Mutational analysis of a nanobody against a DUF306 domain-containing protein

Target, a DUF306 domain-containing protein from Pseudonocardiaceae: MWATGAVVVAVAGGVVWQVTTTEWLTVITAIHPDGTVEWVEGESRHTEDNNSYTFPTSDKPHVAKLADDAVIRTAFGCATPTTRGLELSLLGLGTVECSREEFLAMEYPPYAPRLTFNWRGEITEIAGRYHP

Starting nanobody, numbered sequentially rather than by an antibody scheme: EVQLVESGGGLVKPGGSLRLSCAASGFTLSLYNMAWFRQAPGKEREFVSAITLAGFTTYADSVKGRFTISRDNAKNSLYLQMNSLRAEDTAVYYCAANHFYTLRTGSFRGDVWGQGTLVTVSS

Predicted starting complex, target first:
Amino acid sequence: MWATGAVVVAVAGGVVWQVTTTEWLTVITAIHPDGTVEWVEGESRHTEDNNSYTFPTSDKPHVAKLADDAVIRTAFGCATPTTRGLELSLLGLGTVECSREEFLAMEYPPYAPRLTFNWRGEITEIAGRYHP
Amino acid sequence: EVQLVESGGGLVKPGGSLRLSCAASGFTLSLYNMAWFRQAPGKEREFVSAITLAGFTTYADSVKGRFTISRDNAKNSLYLQMNSLRAEDTAVYYCAANHFYTLRTGSFRGDVWGQGTLVTVSS
């Protein structure tokens, strides 16, 4: 699932148009030391035990850099090993903020994250989900 | 059945070359990060090289410049070209696949492993 939007940002003396996009359900497949993230589109499917989990829907990987000010949030945080309890928004997206350093060292990616991109194609937000 | 099968191992003299192959069956290799590991007698298994879905490669310092990892998604296969072989490269070589690779730490948690192919570098 994807969405595209335009955000009007007013600054002193002018208006700057910014176009953002959101990929609502993804699978992160690799994280690079320089902040480069490899990801694919995802799809939620039901399992036999009345549960669900997210599968990749493509073998055509996307490559994007984290913006310098990217915000990363997950259900349990990004520490390895996990040290935080579960925290979710009303949308079921994780609310535990991660440092960039924690994210770059994760052994397991944020689960099925929503990704938000700026007009340069850089990731400005990663919002991981809870997998029961 | 999901399976990885290595081949191409053998006896080679120091300074020689060998090409290892890893064939995947029961799953689509292009959906995975792939890696080579090796285990010498009496030692723990160690990372050799990995290649991501997008084609980025990493190498252990001990093999940089001598080994080249590659994949052929059409043949559902992974390769390791090993040049300038040394006695210390003697090991059983394994291929592995996973869904997630963190390049900074070099951590590769294999979800699927092959049975291994023996490489012996000896006079």

All structures and effects reported here were predicted by computation and have not been verified by measurement.

(1) The first binder mutant was L31I/T52K. L31 had rested against target D59, and T52 had hydrogen-bonded to target E38. With L31I/T52K, predicted binding came out far weaker than for the parent sequence. The mutant could not be placed reliably on the target. Lysine may have been too long for the site despite its favorable charge, although L31I could also have contributed.

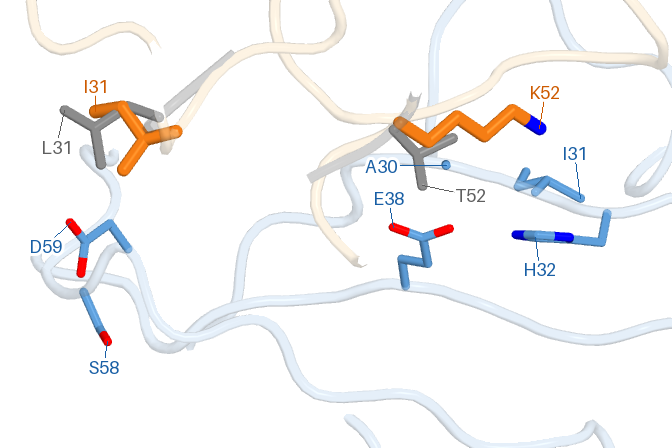
L31I/T52K overlaid on the parent pose near target E38 and D59, with old side chains gray, new ones orange and target residues blue. The close-ups each come from a single predicted structure, whose polar contacts are dashed; the description keeps to bonds found in a majority of the models.

(2) H99R replaced a CDR3 histidine that only grazed target I28 and T29. In short, H99R was predicted to bind better, and the mutant became the parent sequence. The arginine reached target P56, suggesting that its length made use of a surface the histidine had missed.

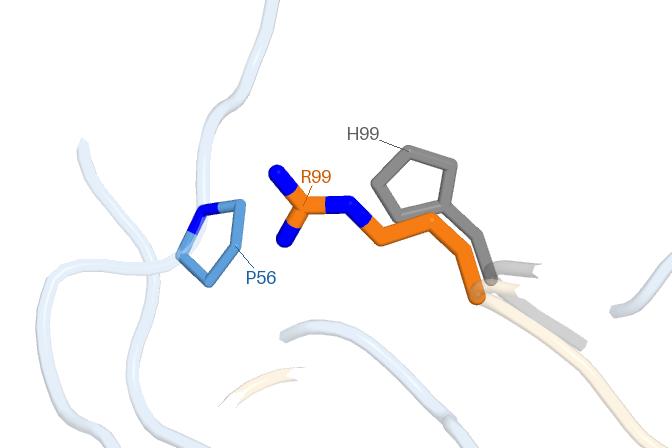
H99R beside target P56.

(3) In S30Y/A54H, the original serine had hydrogen-bonded to target D59. The alanine had touched target E38 and P61, bonding to E38 through its backbone. The predicted verdict on binding was greatly worsened. No dependable binding mode emerged. A ring may have crowded the alanine's site, but the two mutations were not separated.

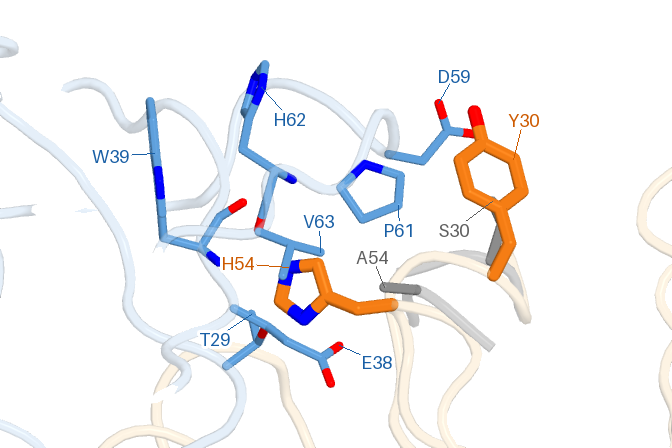
S30Y/A54H overlaid on the parent pose near target E38, D59 and P61.

(4) Y101F/T102N/R109N altered CDR3. Y101 had paired backbone to backbone with target T29 and I31, while T102 had touched target A105 and hydrogen-bonded to the M106 backbone. R109 had formed a salt bridge with target E107 and a hydrogen bond with target Y108. The computed consequence was strengthened binding, and all three mutations entered the parent sequence. F101 kept the backbone pairing, and N109 hydrogen-bonded to target E107 and lay against Y108. N102 touched target I31 and bonded to the backbones of target L104 and M106. Its amide may have anchored the loop better, although no mutation was tested alone here.

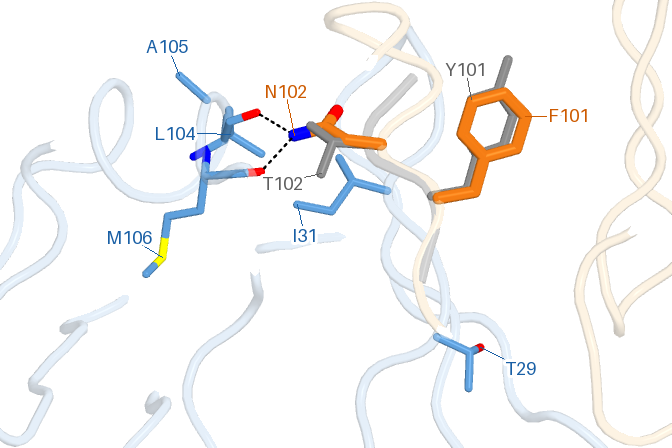
Y101F/T102N among target T29, I31, L104 and M106.

(5) N109R reverted the binder asparagine that contacted target E107 and Y108. With N109R, modelled binding came out about equal to that of the parent sequence, which was retained. Arginine regained the E107 salt bridge but gave up Y108, apparently an even trade. The previous gain therefore probably arose from Y101F, T102N or both.

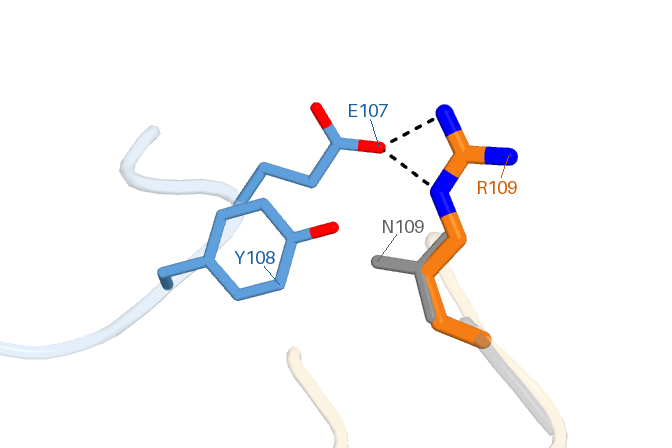
N109R beside target E107 and Y108.

(6) S30H/L53R replaced the serine bonded to target D59 and a CDR2 leucine lying against target T29 and P61. In brief, better binding was predicted, and this mutant became the parent sequence. H30 made no lasting contact, and binder L31 shifted from target D59 to S58. R53 lay along target V40 and P61 and hydrogen-bonded to the backbones of target T57 and D59. Arginine's nonpolar stem and hydrogen-donating tip plausibly suited this site, though its effect was not isolated.

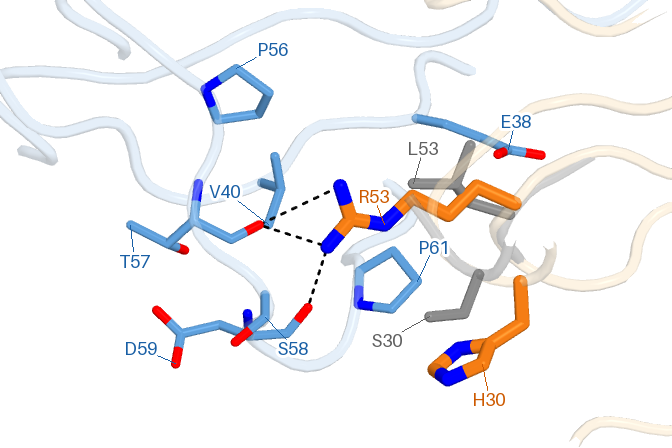
S30H/L53R near target V40, T57, D59 and P61.

(7) F100Y/R104F/S107H changed CDR3. F100 had nestled among target I28 to I31 and E107 to P109. R104 had contacted target P33 and L104 and formed a salt bridge with target E101, while S107 had only brushed target E107. Binding was judged by the model to have worsened. Y100 kept the same neighbors, F104 lost the salt bridge and a hydrogen bond to the P33 backbone, and H107 found no stable partner. The added hydroxyl or either new ring could have been responsible.

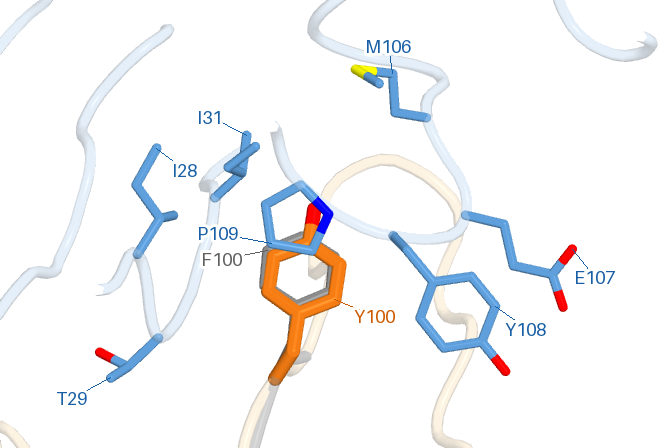
F100Y among target I28, I31, Y108 and P109.

(8) L31M/T52I/L103H spanned all three binder loops. L31 had touched target S58, and T52 had contacted target A30 and E38. L103 had paired with the target I31 backbone and covered I31, H32 and P33. The predicted consequence was greatly weakened binding. The complex was too uncertain to assign contacts. Removing the threonine hydroxyl and making the leucine site polar were both plausible causes.

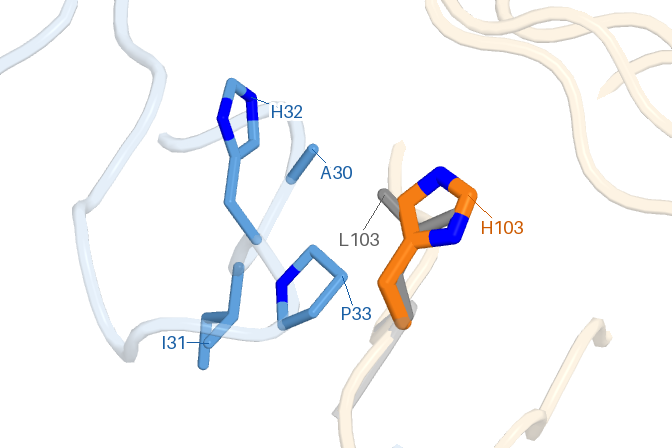
L103H beside target I31, H32 and P33.

(9) F100L alone replaced the binder ring lying between target I28 to I31 and E107 to P109. With F100L, computed binding came out weaker than for the parent sequence. Leucine reached only target Y108 and P109, suggesting that the larger, flat ring was needed to bridge both segments.

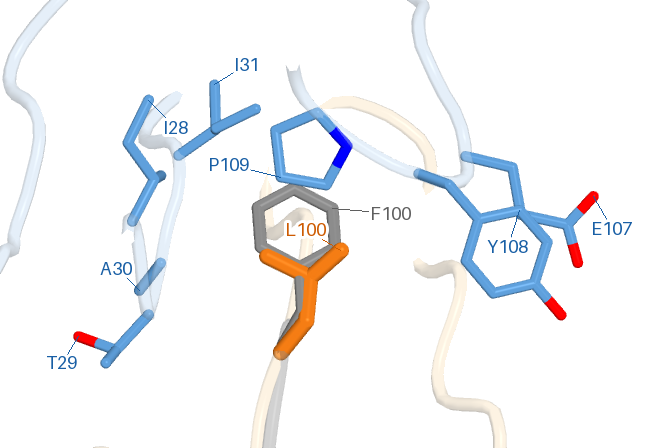
F100L between target I28 to I31 and E107 to P109.

(10) In L103I/T105V/N109W, L103 had covered target I31 to P33, T105 had touched target A105, and N109 by now contacted only target Y108. Put briefly, worse binding was predicted. V105 and W109 kept those partners, while I103 retained its backbone pairing but no longer lay against target I31. Branching closer to the backbone may have fitted less well, although the other mutations could not be excluded.

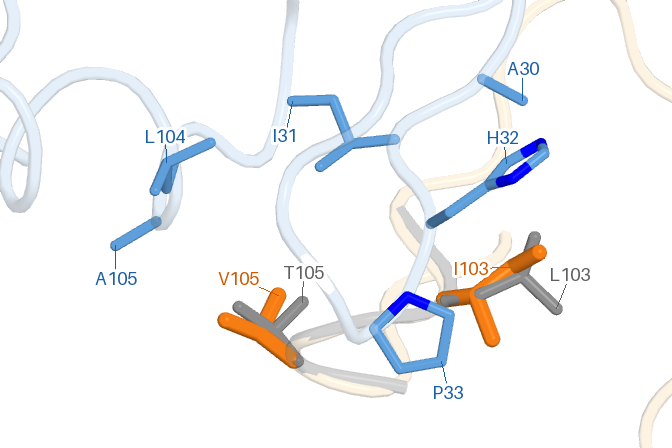
L103I/T105V near target I31, H32, P33 and A105.

(11) L103F/N109M changed the same leucine over target I31 to P33 and the asparagine beside target Y108. The modelled verdict was that binding worsened. M109 still touched Y108. F103, like I103, kept the backbone pairing without the close fit against target I31, again hinting that leucine's shape mattered beyond its hydrophobicity.

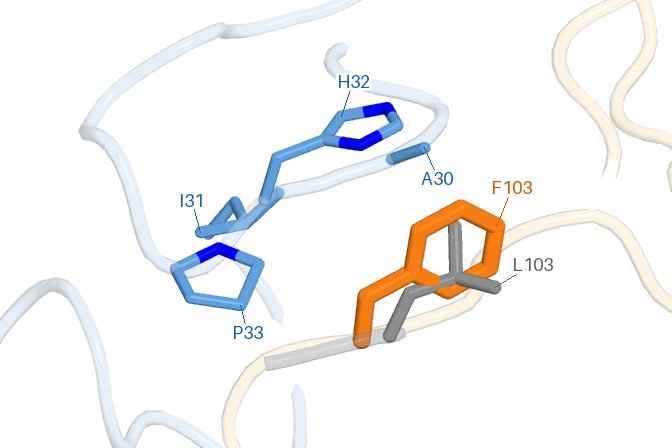
L103F beside target I31, H32 and P33.

(12) R53Y/F56Q/N102F involved CDR2 and CDR3. R53 had bonded to the target backbone at T57 and D59, and N102 had done so at L104 and M106. F56 had leaned on target H32 and P33. The expected consequence was sharply weakened binding. The model gave no trustworthy arrangement, but exchanging two backbone-binding side chains for rings, while removing another ring, may have disturbed both loops.

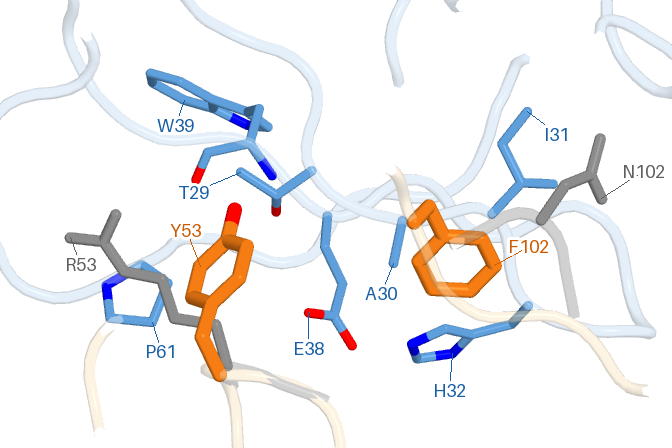
R53Y/N102F overlaid on the parent pose near target T29, I31, E38 and P61.

(13) T52N/L103T replaced the threonine bonded to target E38 and the leucine covering target I31 to P33. With T52N/L103T, predicted binding came out much weaker than for the parent sequence. New contacts could not be established. Asparagine may not have reproduced the hydroxyl's geometry, and threonine offered less nonpolar surface than leucine.

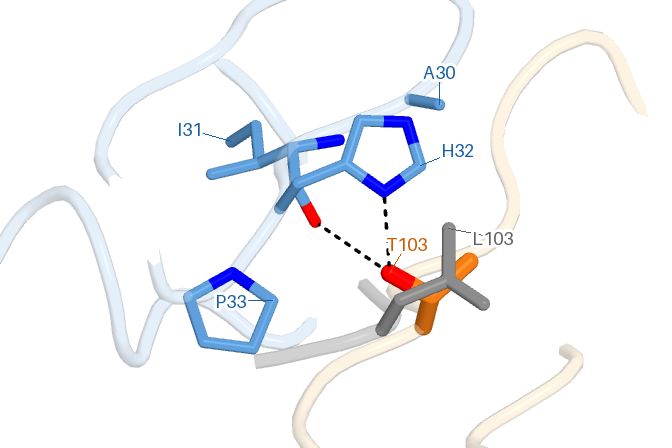
L103T beside target I31, H32 and P33.

(14) In A54R/F101N, the alanine had sat against target E38 and P61, and the phenylalanine had paired through its backbone with target T29 and I31. In short, far worse binding was expected. The binder's position was left unresolved. Arginine may have been too bulky at position 54, or asparagine may have supported the strand-like pairing less well.

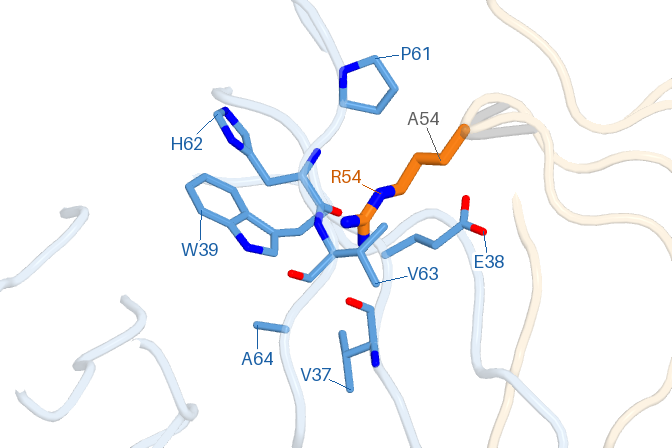
A54R overlaid on the parent pose near target E38, P61 and V63.

(15) R104S removed the binder arginine that touched target P33 and L104 and formed a salt bridge with target E101. By the model's verdict, binding held about steady, and the parent sequence was kept. S104 still touched both P33 and L104 and gained hydrogen bonds to the backbones of target I31 and L104. The salt bridge thus appeared either minor or replaceable.

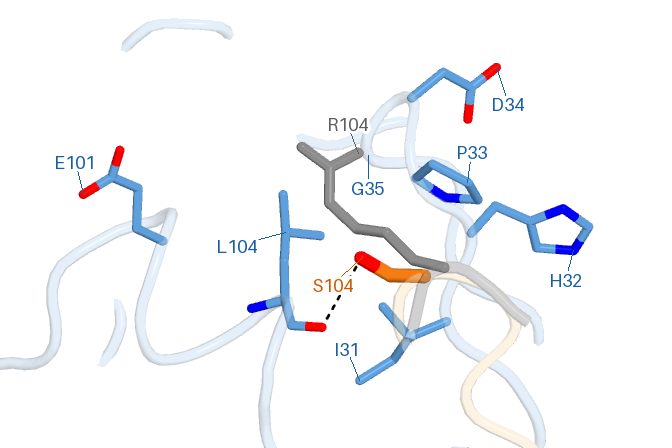
R104S near target I31, P33, E101 and L104.

(16) In L31V/A54L/F100Y, L31 had touched target S58, A54 had adjoined target E38 and P61, and F100 had bridged the two target segments. The computed consequence was weakened binding. All three positions kept their partners, while L54 added target K60 and Y100 bonded to the target M106 backbone. These contacts did not explain the decline, although F100Y had also been present in the seventh mutant.

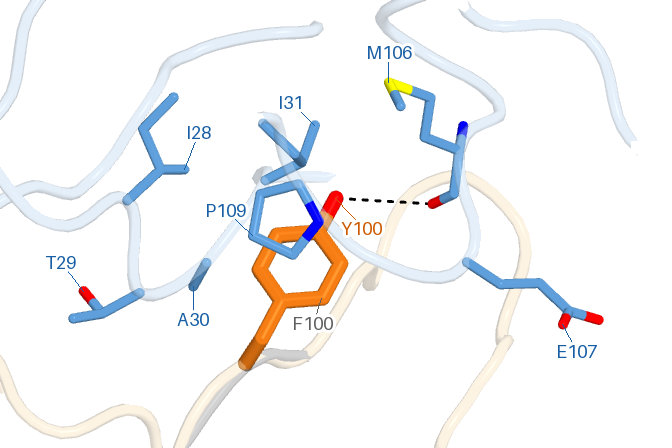
F100Y near target I28, I31, M106 and P109.

(17) T52H/F101M replaced the threonine at target A30 and E38 and the phenylalanine paired with target T29 and I31. With T52H/F101M, modelled binding came out far below that of the parent sequence. No credible complex was obtained. Histidine may not have fitted the threonine's site, but a role for F101M remained possible.

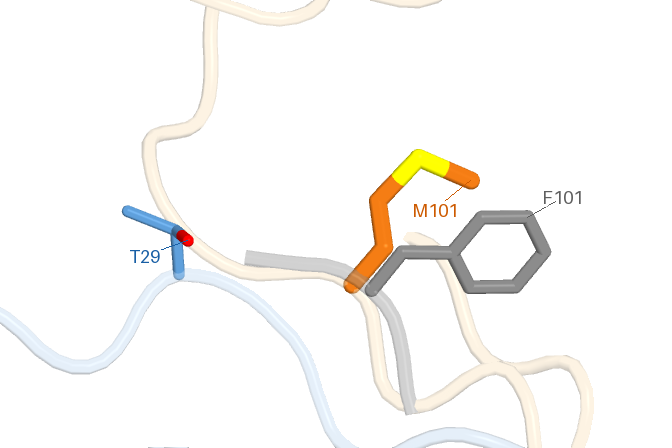
F101M beside target T29.

(18) In T52P/R53K/F101N, T52 had bonded to target E38, R53 to the target backbone at T57 and D59, and F101 to that at T29 and I31. In brief, the prediction was far worse binding. The model settled on no reliable orientation. Proline lacks the hydroxyl and restricts the backbone, lysine has a narrower hydrogen-bonding tip than arginine, and asparagine removed a ring, so any of these could have contributed.

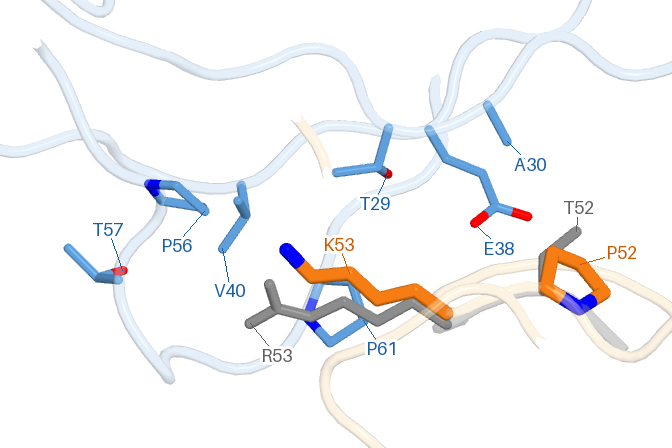
T52P/R53K overlaid on the parent pose near target E38, V40, T57 and P61.

The best design was the sixth mutant, which carried S30H/L53R/H99R/Y101F/T102N/R109N and was predicted to bind far better than the starting nanobody, with a confidently modelled interface.

Final sequence: EVQLVESGGGLVKPGGSLRLSCAASGFTLHLYNMAWFRQAPGKEREFVSAITRAGFTTYADSVKGRFTISRDNAKNSLYLQMNSLRAEDTAVYYCAANRFFNLRTGSFNGDVWGQGTLVTVSS

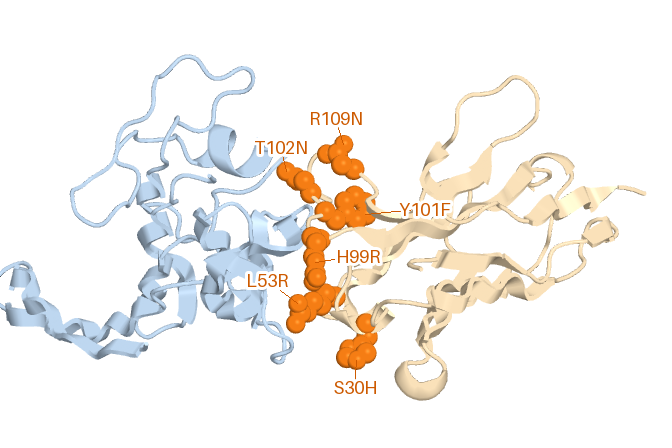
The final complex, with the target pale blue, the binder pale orange and side chains differing from the start as orange spheres.

Overall, the predictions favored a binder whose CDR3 backbone, at positions 101 and 103, paired with the target strand at T29 and I31. Around that pairing they favored phenylalanine at binder position 100 to bridge two target segments, an aromatic residue at 101, asparagine at 102 to bond with the target backbone, and leucine at 103 to cover target I31 to P33. Arginine was preferred at 99, where it reached target P56. In CDR2, the favored pattern was a small hydroxyl-bearing threonine at 52 for target E38, arginine at 53 for the backbone of the target T57 to D59 loop, and a compact alanine at 54. Only the preferences at 99 and 100 rested on single mutations, and the others were inferred from combinations.

Salt bridges mattered less in the predictions, since binder position 104 accepted arginine or serine and 109 accepted arginine or asparagine. The changes to avoid were F100L and, less certainly, those seen only in combinations with weaker predicted binding, chiefly F100Y, replacement of T52 or L103, enlargement of A54 and loss of the ring at 101.